User: The target is a blue (type 1) copper domain-containing protein from a Marinimicrobia bacterium.

Target sequence: MISHLEFKLKIFFYFLLIFLFSCDNDDNNDYINSDFIVNVGSYYYNPQHLEIELGQSVRWINSSGFHDVEITSGPISFYLDACSGSCVIGAYTFNQLGTYNYICSISNHAQQGMIGSITVVENIDN

Starting nanobody, numbered sequentially along the chain: DVQLVESGGGLVQPGGSLRLSCAASESISSFHHMAWYRQGPGEQRELVAVIMRSGSTYYADSVKGRFTISRDNAKNMVYLLMSNLRPEDTAVYYCNRNDLAPWGQGTQVTVSS

All structures and outcomes here are model predictions, so experiments might show something different. What does the binder replacement Met52Leu do?

Reply: The modelled interaction gets weaker. Met52, in CDR2, rests against the target's Tyr79, Asp81 and Ala82. Leucine yields no reliable pose, so it is only an inference that its shorter, branched side chain fits less well.

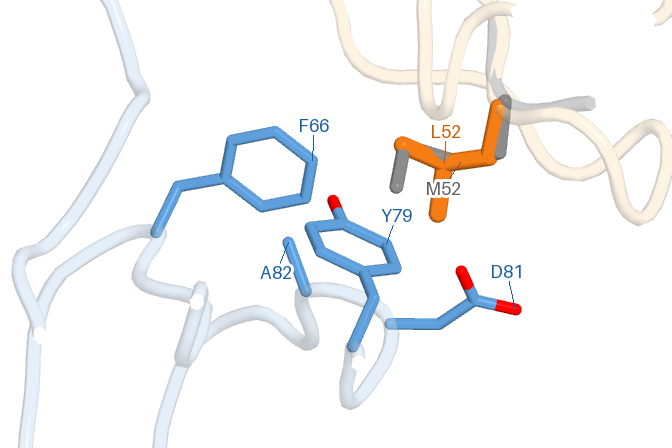
Met52Leu, with the old side chain gray, the new one orange, and target Tyr79, Asp81 and Ala82 blue. Only one of the repeated predictions is pictured each time, with dashes for its possible hydrogen bonds; the text follows the consensus of the predictions, so the two can differ.

User: What about His33Arg in CDR1?

Reply: The predicted effect is strongly negative. His33 hydrogen-bonds to the backbone of target Ser105 and touches Ile106. The variant cannot be placed confidently, perhaps because arginine is too long for this spot.

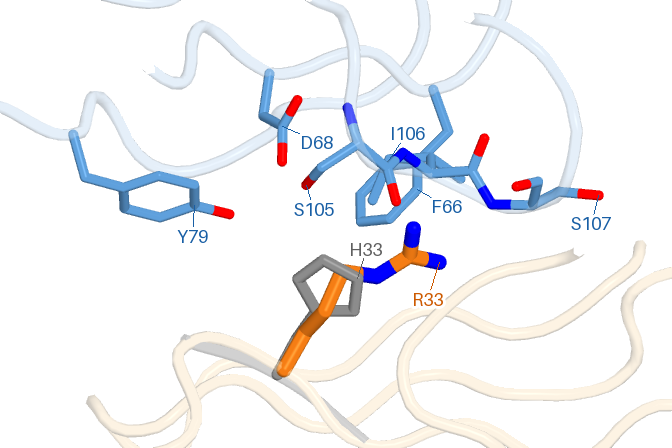
His33Arg laid onto the earlier pose, near target Ser105 and Ile106.

User: And Tyr58Arg+Arg97Glu?

Reply: The pair underperforms badly in silico. Framework Tyr58 meets target Phe66, while CDR3 Arg97 only grazes target Ser105. Losing an aromatic contact may matter, but no dependable pose emerges and neither replacement is isolated.

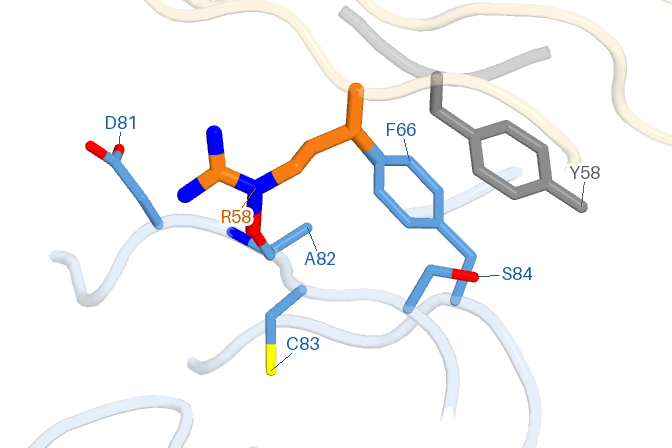
Tyr58Arg near target Phe66 and Ser84.

User: How does Asp99Gly fare?

Reply: It weakens the modelled interaction. Asp99, in CDR3, lies against target Ser107 and Asn108 and hydrogen-bonds to both backbones. Glycine removes the side chain and may loosen the loop, though its pose is uncertain.

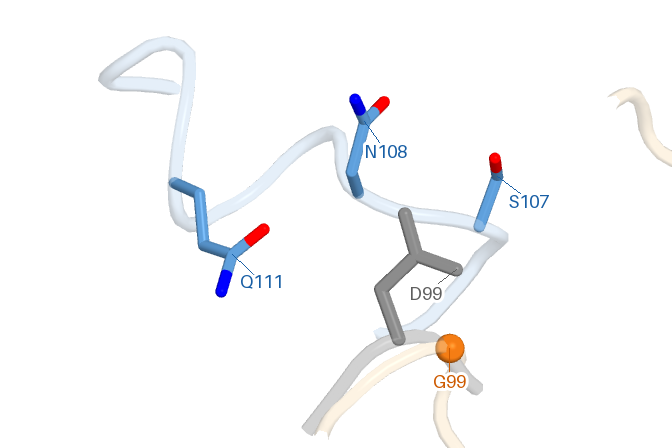
Asp99Gly beside target Ser107, Asn108 and Gln111.

User: What happens with His33Phe+Met52Ile?

Reply: The modelled interaction gets much weaker, and the starting design remains the current lead. Phenylalanine lacks histidine's nitrogens for bonding to target Ser105, and isoleucine may fit poorly by target Tyr79. Without a trustworthy pose, either explanation is tentative.

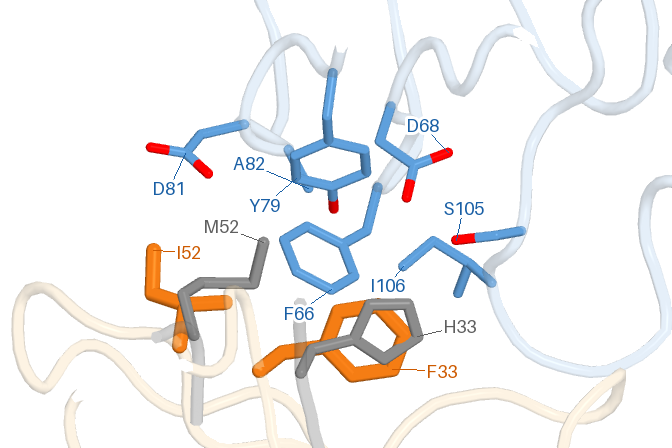
His33Phe+Met52Ile near target Tyr79, Asp81, Ser105 and Ile106.

User: And His32Trp+Met52Gln?

Reply: The predicted effect is strongly positive, making this the current lead. In CDR1, Trp32 touches target Glu70 and Tyr79, as histidine does. Gln52 keeps contact with target Asp81 and Ala82 and adds a hydrogen bond to the Ala82 backbone, suggesting that an amide suits this polar patch.

Elsewhere, binder Asn98 gains a bond to the target's Ser105 backbone and contact with Ser107, while binder Asp99 loses its bond to target Asn108. This round alone cannot divide the credit.

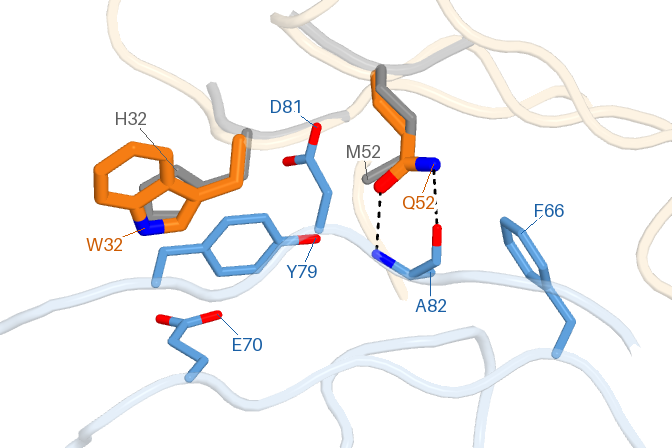
His32Trp+Met52Gln with target Glu70, Tyr79, Asp81 and Ala82.

User: What does Asn98Ser do in CDR3?

Reply: It underperforms the current lead in silico. The bond to target Ser105 and the contact with Ser107 disappear. Serine only brushes Ser105, probably because it is too short.

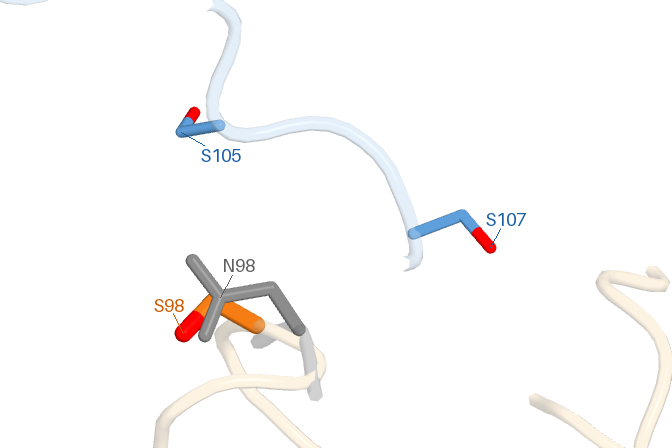
Asn98Ser beside target Ser105 and Ser107.

User: How about Asp99Trp?

Reply: The modelled interaction gets stronger, so Trp99 joins the current lead. It gives up the backbone bond to target Ser107 but lies across Ser107, Asn108 and now Gln111. Binder His33 gains another bond to target Ser105, while binder Asn98 loses its hold on Ser105 and Ser107. The broad ring plausibly covers enough surface to outweigh these losses.

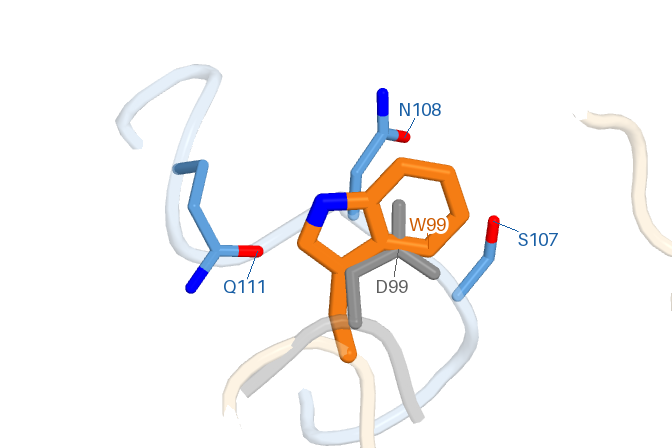
Asp99Trp beside target Ser107, Asn108 and Gln111.

User: And Asn98Thr?

Reply: The predicted effect is about neutral, and the current lead stays. Asn98 now only skims target Ser105, so there seems little to lose when threonine makes no steady contact. Binder His33 also drops its bond to the Ser105 backbone, without evident cost.

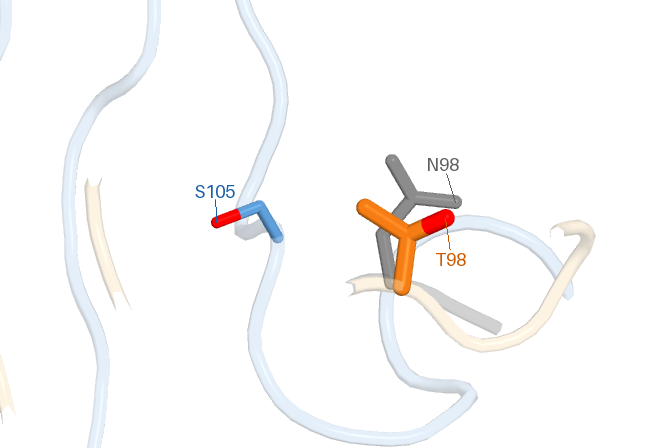
Asn98Thr near target Ser105.

User: What comes of Ser54Glu in CDR2?

Reply: It has a negative predicted effect. Ser54 hydrogen-bonds to target Asp81. Glutamate still touches Asp81, but trades that bond for two neighbouring negative charges, which probably repel.

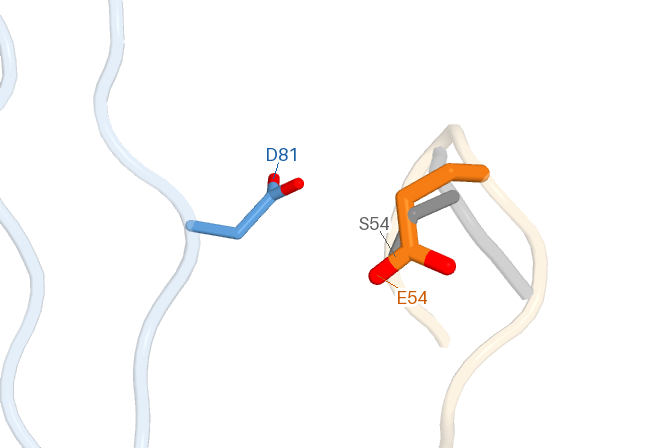
Ser54Glu beside target Asp81.

User: How does Asn98Phe fare?

Reply: In silico, it underperforms. Like asparagine, the ring hardly reaches target Ser105. Meanwhile, binder His33 loses both bonds to Ser105 and bonds to target Tyr79 instead, so the added bulk may act indirectly.

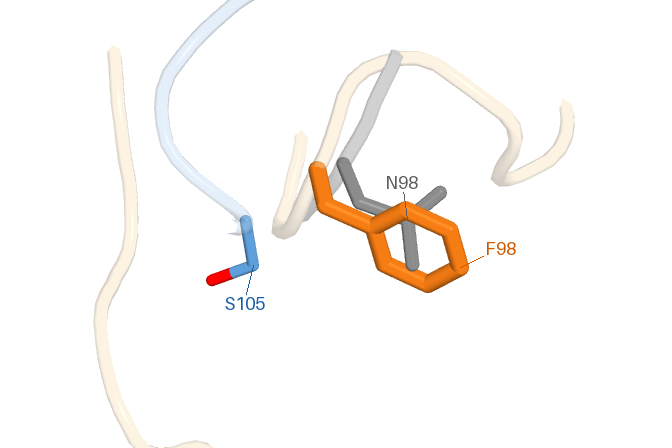
Asn98Phe near target Ser105.

User: What about His33Ser+Leu100Tyr?

Reply: The modelled interaction becomes far weaker. Ser33 loses histidine's contacts with target Ser105 and Ile106 and scarcely meets Tyr79. In CDR3, Tyr100 keeps leucine's contact with target Gln111, adds Ile103 and Ala110, and bonds to the Ala110 backbone.

However, the pose shifts, separating binder Leu47 from target Ser107 and binder Trp99 from target Gln111. The new contacts apparently cannot compensate, though neither replacement can be blamed alone.

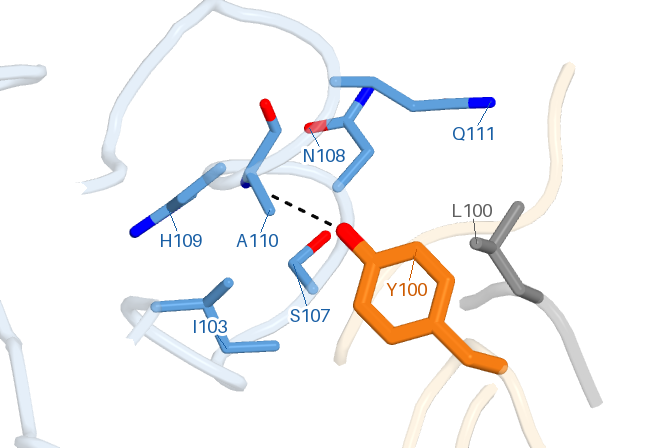
Leu100Tyr with target Ile103, Ala110 and Gln111.

User: And the reversion Gln52Met?

Reply: The predicted effect is negative, so Gln52 stays. Methionine touches target Tyr79, Asp81 and Ala82 but lacks glutamine's hydrogen bonds to Tyr79 and the Ala82 backbone. This round isolates a benefit of glutamine, probably arising from those bonds.

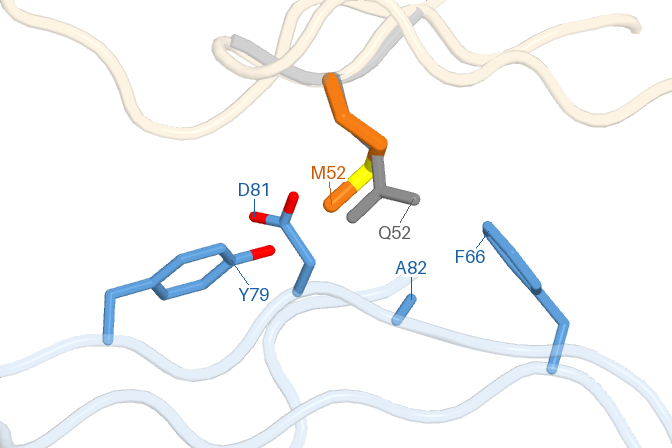
Gln52Met beside target Tyr79, Asp81 and Ala82.

User: What does His33Arg+Trp99Glu do?

Reply: It underperforms by a wide margin in silico, with no credible pose. It removes both the histidine bonded to target Ser105 and the ring covering target Ser107, Asn108 and Gln111. His33Arg is damaging alone in the starting design, but glutamate's share is unknown.

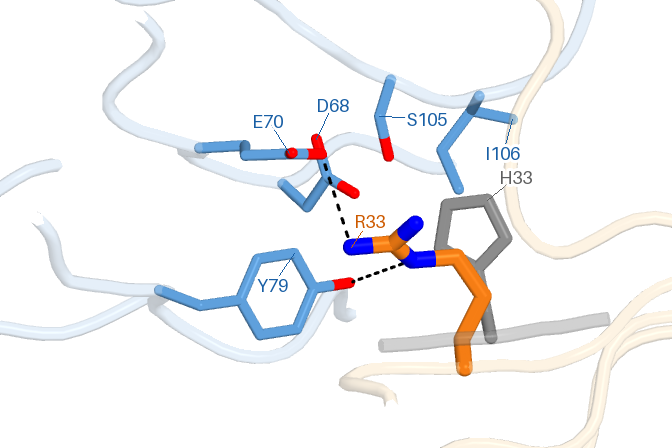
His33Arg near target Tyr79, Ser105 and Ile106.

User: And His33Ile?

Reply: The modelled interaction gets weaker. Isoleucine's side chain cannot hydrogen-bond to target Ser105 and only grazes the surrounding patch. Binder Trp32, Gln52 and Asn98 pick up contacts with target Phe78, Tyr79 and Ser105, respectively, while binder Val50 and Gln52 lose packing against target Phe66 and Ala82. Histidine's flat, polar ring seems to fit better.

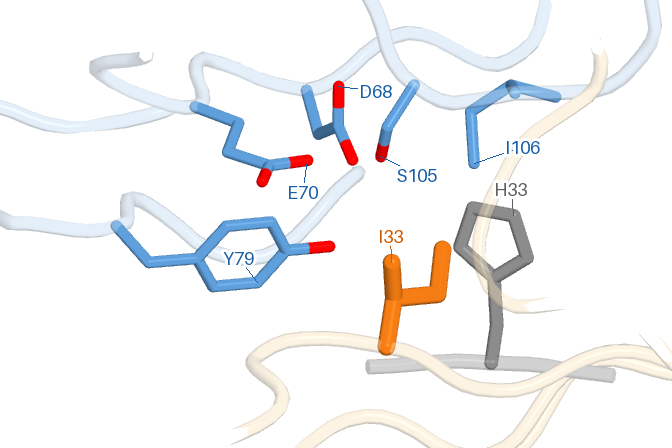
His33Ile among target Asp68, Glu70, Tyr79, Ser105 and Ile106.

User: What about the reversion Trp32His?

Reply: It outperforms the current lead in silico and takes its place. Both rings touch target Glu70 and Tyr79, and binder His33 loses its bond to the target's Ser105 backbone, so the contacts do not explain the gain. Together, the reversions suggest that glutamine accounts for the benefit of His32Trp+Met52Gln.

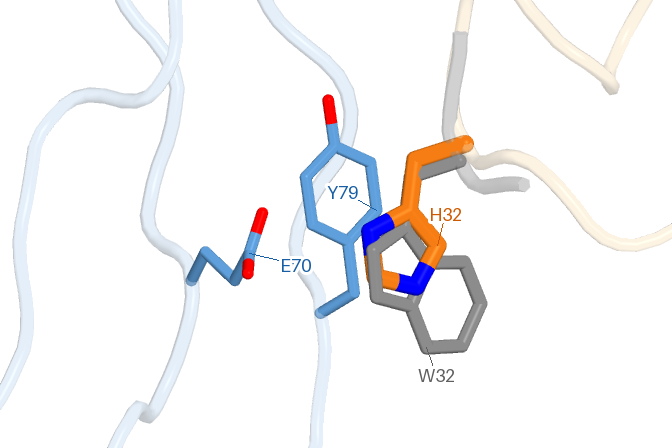
Trp32His beside target Glu70 and Tyr79.

User: Which design is best overall?

Reply: The one carrying Met52Gln+Asp99Trp, which far outperforms the start in silico and has a confidently predicted interface.

Final sequence: DVQLVESGGGLVQPGGSLRLSCAASESISSFHHMAWYRQGPGEQRELVAVIQRSGSTYYADSVKGRFTISRDNAKNMVYLLMSNLRPEDTAVYYCNRNWLAPWGQGTQVTVSS

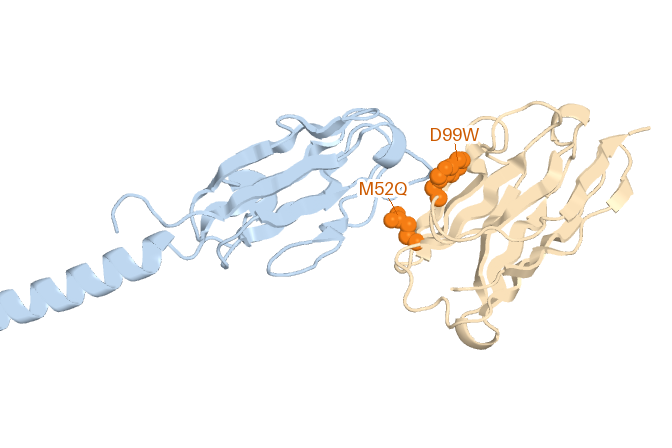
The final complex, with the target pale blue, the binder pale orange and the Met52Gln+Asp99Trp side chains as orange spheres.

User: What does this target want from a binder?

Reply: The predictions favor well-placed hydrogen bonds and broad packing on a site made mostly of loops. The binder's polar anchors are His33 at target Ser105, Gln52 at the target's Ala82 backbone, and the small hydroxyl of Ser54 at target Asp81. At binder position 99, they favor a large aromatic ring spanning target Ser107, Asn108 and Gln111.

Around these, binder Val50 and Tyr58 meet target Phe66, binder Tyr37 and Leu47 meet target Ser107, and binder Leu100 meets target Gln111, although none is tested alone. Histidine is preferred to tryptophan at binder position 32.

In the binder, the predictions argue against replacing His33, putting leucine or methionine at 52, placing a negative charge at 54, adding a bulky ring at 98, or cutting 99 down to glycine.